User: The target is a bacterial ParB/Sulfiredoxin domain-containing protein: MPVIDLAWHLDLPFWANGGKPFKVRPSAVAADRSRYPAQWERTMAADLRFALHARTRSTGQVVILDGIHRLLKASILGWPTVNVRLLTEADLDDIAIAAPR

The starting minibinder is: MREKLIEAIEELIDRLGSEGFDVEEMVDYIEENGGSLDDIRRLVREQILQLIEENGLDDITDDEVDVLVEQFAYQLLVEVRRVRAQ

Folding the sequences together gives this model.
């Protein structure tokens, strides 16, 4: 899946700073690694062999459920695409309903 | 089981790069309500909206909240299910 189609997630305030949640956008980490060394380190440790998990909204927009650090790493490295596993509503319901083991 | 769930949620919040969630309250809710996807979405939305209000983050849009909720709820559901399978 093209990184450019997912890159809007990098402008969302996912990460905490200074004891406060929802303060830091991933794009800010890419722009100033020295200000956010812990988030930079976690980003560069991300393993791009593992697919991001996402779902498709009714509009056709793909929303990431897991893998923001992987997306940021791919963006920093200039990758044109990332591996994405699309989850359906049935997949999400199966996680909630199934009693594993 | 409760202690394993608390630890898993604390580790999840750290992995998400976040903080400030009331983990004990989240565990109480999940134990009382059974942990369906809808219940977890409702719990996470309440926690996120409370954190936004407490921290004066009035520039976060409703659509941004929806995305935060979807991510946290999915990952919390996975963790709850993983712990209950042990």
């Amino acid at each position: 899946m093209p990184v450019i189609d997912l890159a809007w997630h990098l402008d969302l305030p996912f990460w905490a700073n200074g004891g406060k949640p929802f303060k830091v956008r991933p794009s800010a980490v890419a722009a100033d690694r020295s200000r956010y060394p812990a988030q930079w380190e976690r980003t560069m440790a991300a393993d791009l062999r593992f697919a991001l998990h996402a779902r498709t909204r009714s509009t056709g927009q793909v929303v990431i459920l897991d893998g923001i650090h992987r997306l940021l790493k791919a963006s920093i490295l200039g990758w044109p695409t990332v591996n994405v596993r699309l989850l359906t509503e049935a997949d999400l319901d199966d996680i909630a309903i199934a009693a594993p083991r | 089981m409760r202690e394993k769930l608390i630890e898993a949620i604390e580790e999840l919040i750290d992995r998400l790069g976040s903080e400030g969630f009331d983990v004990e309250e989240m565990v109480d809710y999940i134990e009382e309500n059974g942990g369906s996807l809808d219940d977890i979405r409702r719990l996470v939305r309440e926690q996120i909206l409370q954190l936004i209000e407490e921290n004066g983050l009035d520039d976060i849009t409703d659509d941004e909240v929806d995305v935060l909720v979807e991510q946290f709820a999915y990952q919390l559901l996975v963790e709850v299910r993983r712990v209950r399978a042990q």

All structures and binding effects here are computed, not measured.

Binder Ser18 grazes target Phe14 and Phe22, and binder Leu68 rests against both. Say what S18Q with L68F is predicted to do to the interaction.

Advisor: It tightens the predicted interaction, and this variant becomes the parent sequence. Gln18, in a loop, hydrogen-bonds to the backbone of target Phe14 and Phe22, while Phe68, on helix 4, contacts both and Pro13. Backbone anchoring, aromatic packing or both may help.

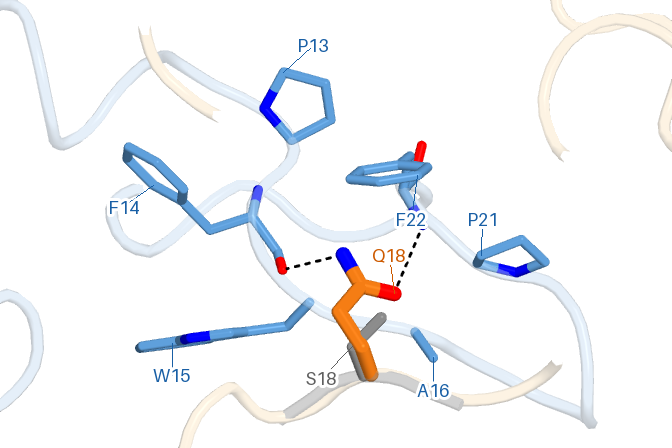
S18Q is shown with the old side chain gray, the new orange, and target residues, including Phe14 and Phe22, blue. Each close-up shows one of several predicted models, with close polar atoms joined by dashes; the description keeps to bonds found in a majority of the models.

User: Binder Leu51 touches target Pro21 and Phe22; binder Tyr74 hydrogen-bonds to target His53 amid Leu65, Leu87 and Leu92. Tell me whether the L51F/Y74S variant gains or loses predicted affinity.

Advisor: It loses predicted affinity heavily. Phe51 keeps only target Pro21, and Ser74 only Leu65 and Leu92. Removing tyrosine's ring and hydrogen bond is the likelier cause.

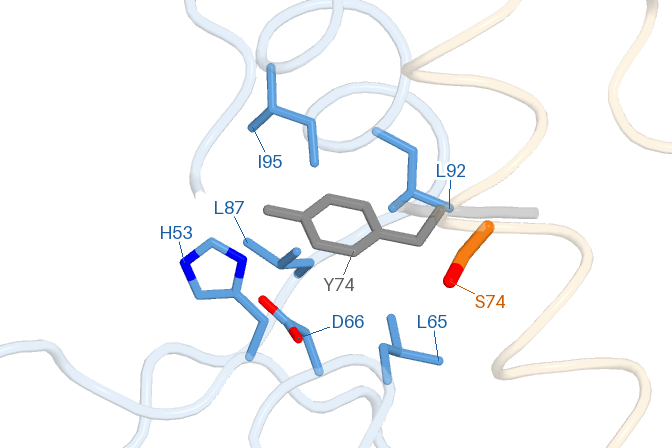
Y74S is shown with target His53, Leu65, Leu87 and Leu92.

User: Binder Glu70 salt-bridges target Arg55; binder Leu77 meets target Ile95 and Ala96. If we introduce E70R and L77M, should we expect improvement?

Advisor: No, expect no meaningful change. Arg70 loses the bridge and approaches target Arg57, while Met77 retains Ile95. A new bridge from binder Asp66 to target Arg57 may offset the repulsion.

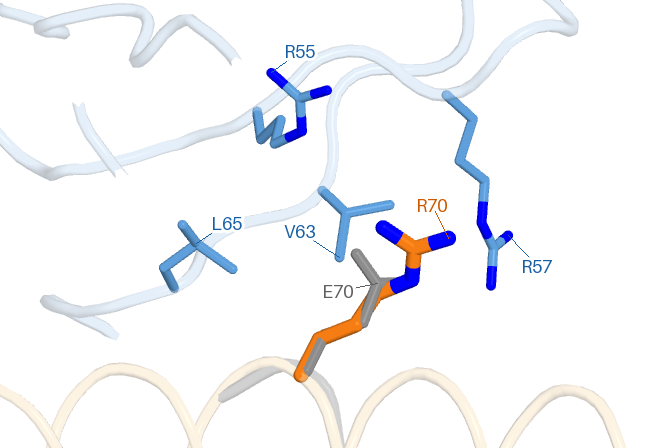
E70R is shown with target Arg55 and Arg57.

User: Binder Leu16 brushes target Trp15, binder Asp39 lacks steady contact, and binder Gln71 hydrogen-bonds to target Ile64's backbone. Is it true that L16Q, D39T and Q71F would leave predicted binding unaffected?

Advisor: No, predicted binding rises, and all three enter the parent sequence. Phe71 gives up the hydrogen bond and nestles against target Phe14, Ile64, Leu65, Asp66 and Ile68. This largely hydrophobic patch plausibly prefers a ring, though the substitution isn't isolated. Gln16 and Thr39 make little or no contact.

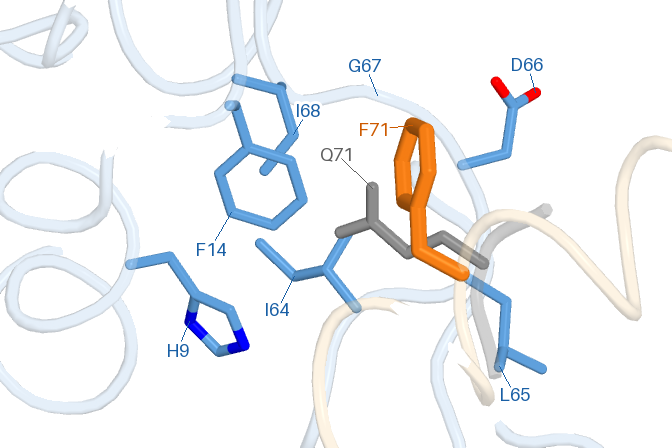
Q71F is shown with target Phe14, Ile64, Leu65 and Ile68.

User: Binder Phe68 covers target Leu12 through Phe14 and Phe22, binder Tyr74 engages target His53, and binder Ala85 has no steady partner. Say what F68W, Y74W and A85W do to the modelled interaction.

Advisor: They loosen the modelled interaction greatly. Trp68 loses target Leu12, Trp74 shifts from target His53 toward Thr88 and Glu89, and Trp85 stays unengaged. Tryptophan may be too bulky at 68, 74 or both.

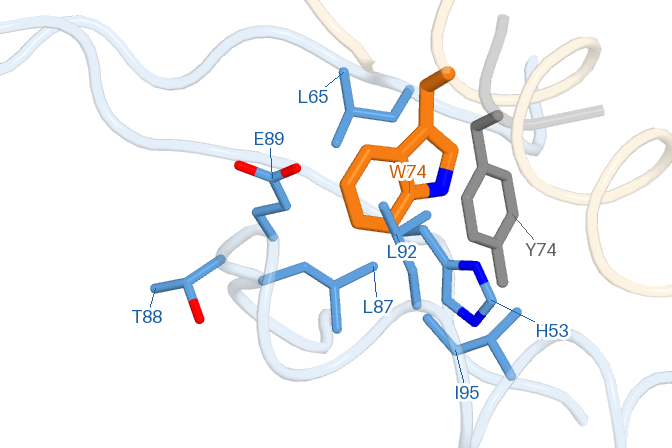
Y74W is shown with target His53, Thr88 and Glu89.

User: Binder Phe21 skims target Phe22, which binder Ile60 contacts; binder Glu64 leans on target Leu12. Tell me whether F21H/I60K/E64D gains or loses predicted affinity.

Advisor: Predicted affinity falls sharply. His21 disengages, Lys60 moves to target Pro13, and the shorter Asp64 scarcely reaches Leu12. Thinner nonpolar cover over this target loop may be responsible.

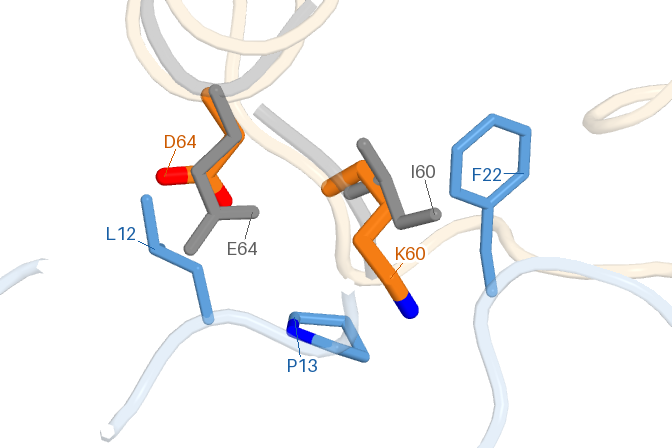
I60K and E64D are shown with target Leu12, Pro13 and Phe22.

User: Binder Phe68 and Phe72 both press against target Phe22. Should we expect F68M with F72R to improve the binder?

Advisor: No, expect a large decline. Both replacements still reach target Phe22, but Met68 loses Leu12. Flexible or charged chains probably fit this aromatic patch less well than rings.

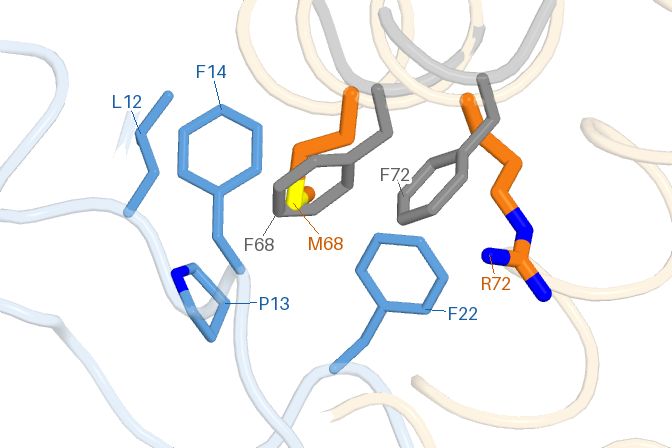
F68M and F72R are shown with target Leu12, Phe14 and Phe22.

User: Binder Gln18 hydrogen-bonds to target Phe14 and Phe22, and binder Gln75 to target Leu65 and Asp66. Is it true that Q18N with Q75H would leave predicted binding unaffected?

Advisor: Yes, predicted binding is essentially unaffected. Asn18 and His75 preserve those hydrogen bonds, which seem to matter more than exact side-chain shape.

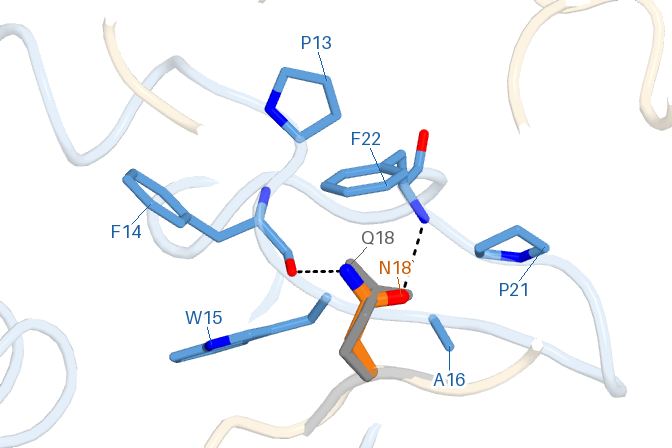
Q18N is shown with target Phe14, Pro21 and Phe22.

User: Binder Arg15 grazes target Arg42, binder Glu70 pairs with target Arg55, and binder Phe71 occupies the hydrophobic patch. Say what R15K, E70Q and F71R do to the predicted interaction.

Advisor: They loosen the predicted interaction. Lys15 stays peripheral, Gln70 hydrogen-bonds to target Arg55, and Arg71 lies against target Phe14, Ile64, Leu65 and Ile68. Placing charge among those nonpolar residues is the probable cost.

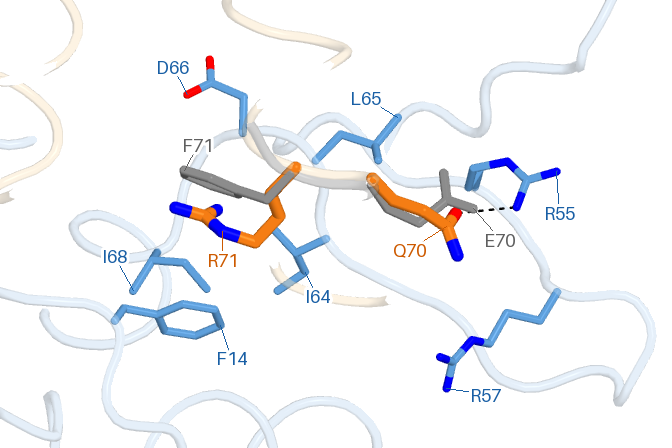
F71R and E70Q are shown with target Phe14, Arg55 and Ile64.

User: Binder Arg15 lightly touches target Arg42 and His69; binder Leu77 sits on target Ile95 and Ala96. Tell me whether R15T/L77Y gains or loses predicted affinity.

Advisor: Neither; predicted affinity is about the same. Thr15 remains marginal, and Tyr77 only skims target Leu92, Asp93 and Ile95, suggesting that close packing at 77 is dispensable.

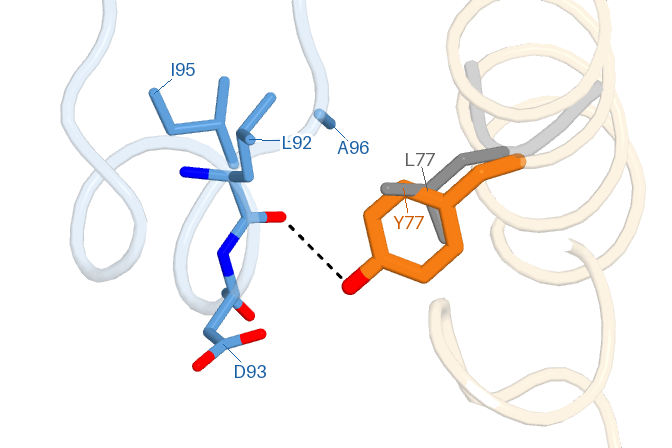
L77Y is shown with target Leu92, Asp93, Ile95 and Ala96.

User: Binder Glu19 lies against target Ala16 and Gly19, with binder Arg15 near target Arg42. If we introduce R15M and E19V, should we expect improvement?

Advisor: No, expect little change. Met15 still hardly engages. Val19 adds contacts with target Lys20 and Pro21, but these apparently contribute little.

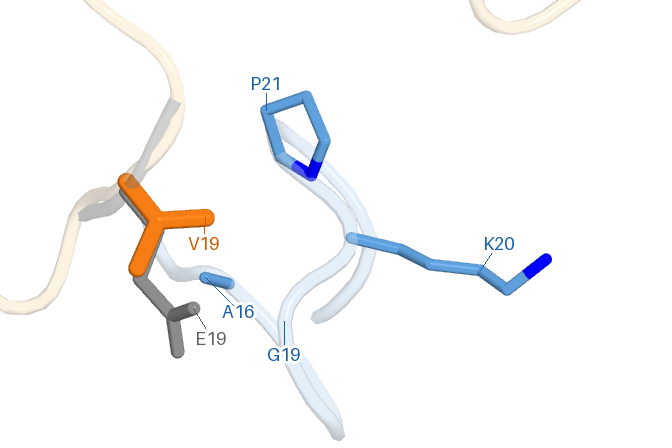
E19V is shown with target Ala16, Gly19, Lys20 and Pro21.

User: Binder Asp14 salt-bridges target Arg42, while binder Leu37 and Glu64 touch target Leu92 and Leu12, respectively. Is it true that D14E, L37I and E64H would leave predicted binding unaffected?

Advisor: Yes, predicted binding holds. Glu14 loses the bridge but keeps a backbone hydrogen bond to target Arg42. Ile37 and His64 retain their packing partners, which may suffice.

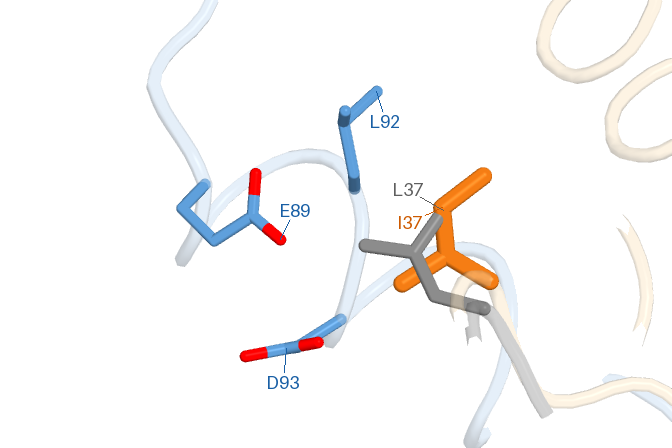
L37I is shown with target Glu89, Leu92 and Asp93.

User: Binder Gln16 brushes target Trp15, binder Gly17 shares a backbone hydrogen bond with target Ala16, and binder Gln86 lacks steady contact. Say what Q16M, G17D and Q86R do to the modelled interaction.

Advisor: They loosen the modelled interaction severely. None of the new residues holds a contact, and binder Gln18 loses its hydrogen bond to target Phe22. The binder loop seems displaced, though the contacts don't reveal which substitution is responsible.

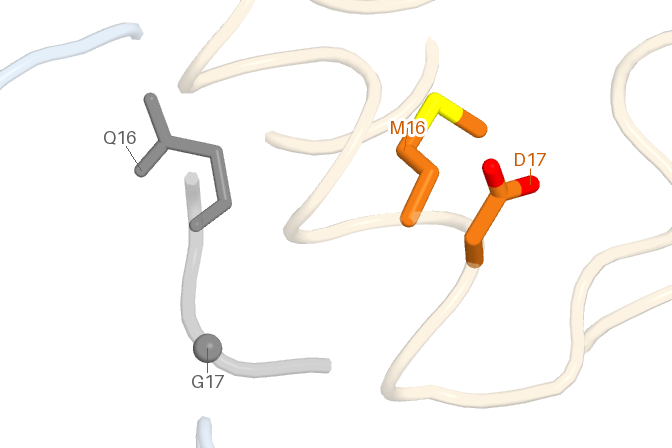
G17D and Q16M are shown with the old binder overlaid on the new pose and no target residue near enough to draw.

User: Binder Ser36 just reaches target Ala96, and binder Leu57 grazes target Pro21 through Lys23. Tell me whether S36L/L57V gains or loses predicted affinity.

Advisor: Neither; predicted affinity hardly moves. Leu36 meets target Ala98 and Val57 settles on target Phe22, but these loop contacts are probably peripheral.

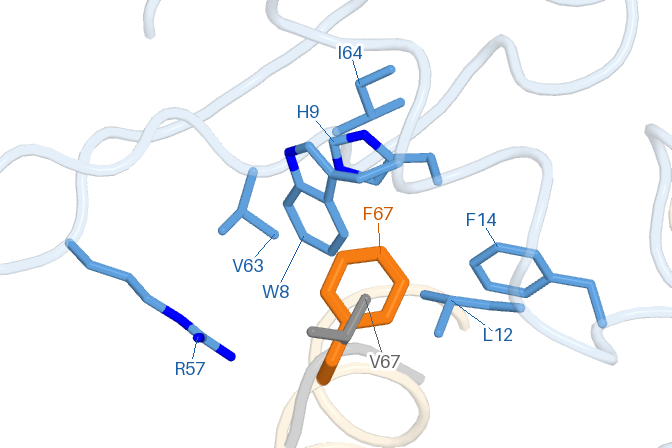
V67F is shown with target Trp8, His9, Leu12 and Phe14.

User: That pair aside, binder Ile48 touches target Phe22, binder Val67 target Trp8 and Leu12, and binder Arg81 target Ile95. Should we expect I48T, V67F and R81K to improve the binder?

Advisor: No, expect a steep decline, unlike with S36L/L57V. Thr48 keeps target Phe22, Phe67 adds target His9, Phe14 and Val63, and Lys81 hydrogen-bonds to the backbone of target Leu92 and Asp93. Yet binder Gln18 and Phe68 lose contacts, so the larger ring may disturb their seating.

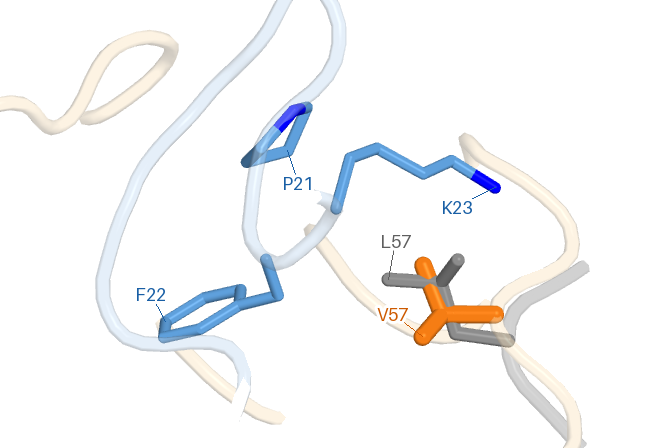
L57V is shown with target Pro21, Phe22 and Lys23.

User: Binder Arg15 skims target Arg42, binder Gly17 bonds to target Ala16, and binder Arg84 grazes target Ala99. Is it true that R15K, G17D and R84L would leave predicted binding unaffected?

Advisor: Yes, predicted binding is essentially unchanged. Asp17 keeps the Ala16 bond and salt-bridges target Arg42, Lys15 makes a backbone hydrogen bond to that arginine, and Leu84 brushes target Ile97. Aspartate can evidently fit, so its earlier setback probably depends on the accompanying substitutions.

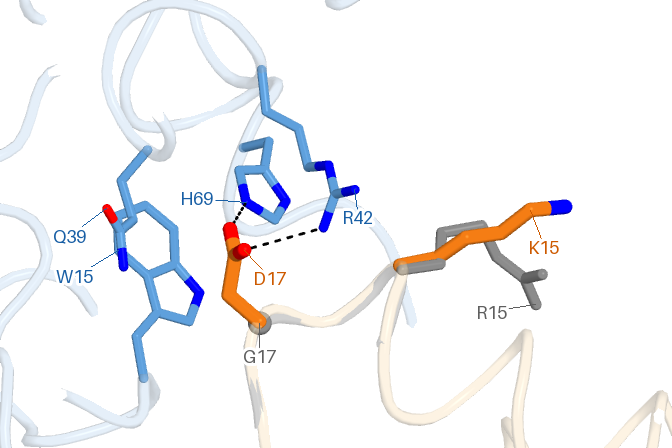
G17D and R15K are shown with target Trp15, Gln39, Arg42 and His69.

User: Which design is best overall, and what does this target want?

Advisor: The parent sequence carrying L16Q, S18Q, D39T, L68F and Q71F is predicted to be far better than the start: MREKLIEAIEELIDRQGQEGFDVEEMVDYIEENGGSLDTIRRLVREQILQLIEENGLDDITDDEVDVFVEFFAYQLLVEVRRVRAQ

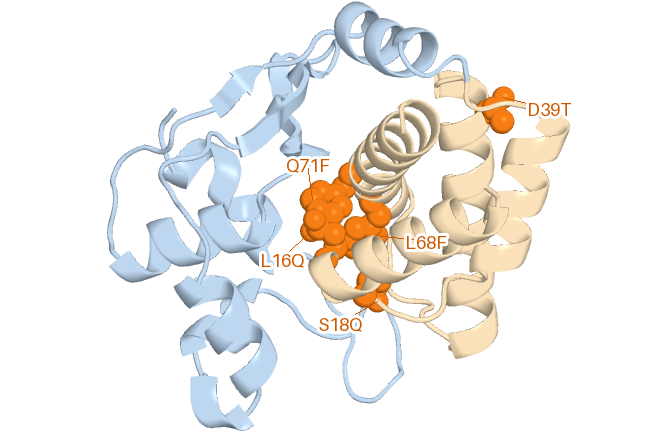
The final complex shows the target pale blue, the binder pale orange and the substituted side chains as orange spheres.

The predictions favor an aromatic face on binder helix 4: Phe68 and Phe72 at target Phe22, Phe71 in the hydrophobic patch, and Tyr74 bonded to target His53. They also favor hydrogen-bonding side chains at binder positions 18 and 75, while 15, 19 and 77 tolerate variety. Judging from combined substitutions, they argue against charge at 60, 71 or 72, extra bulk at 67, tryptophan at 68 or 74, shrinking 74, and anything that dislodges the binder loop around Gln18.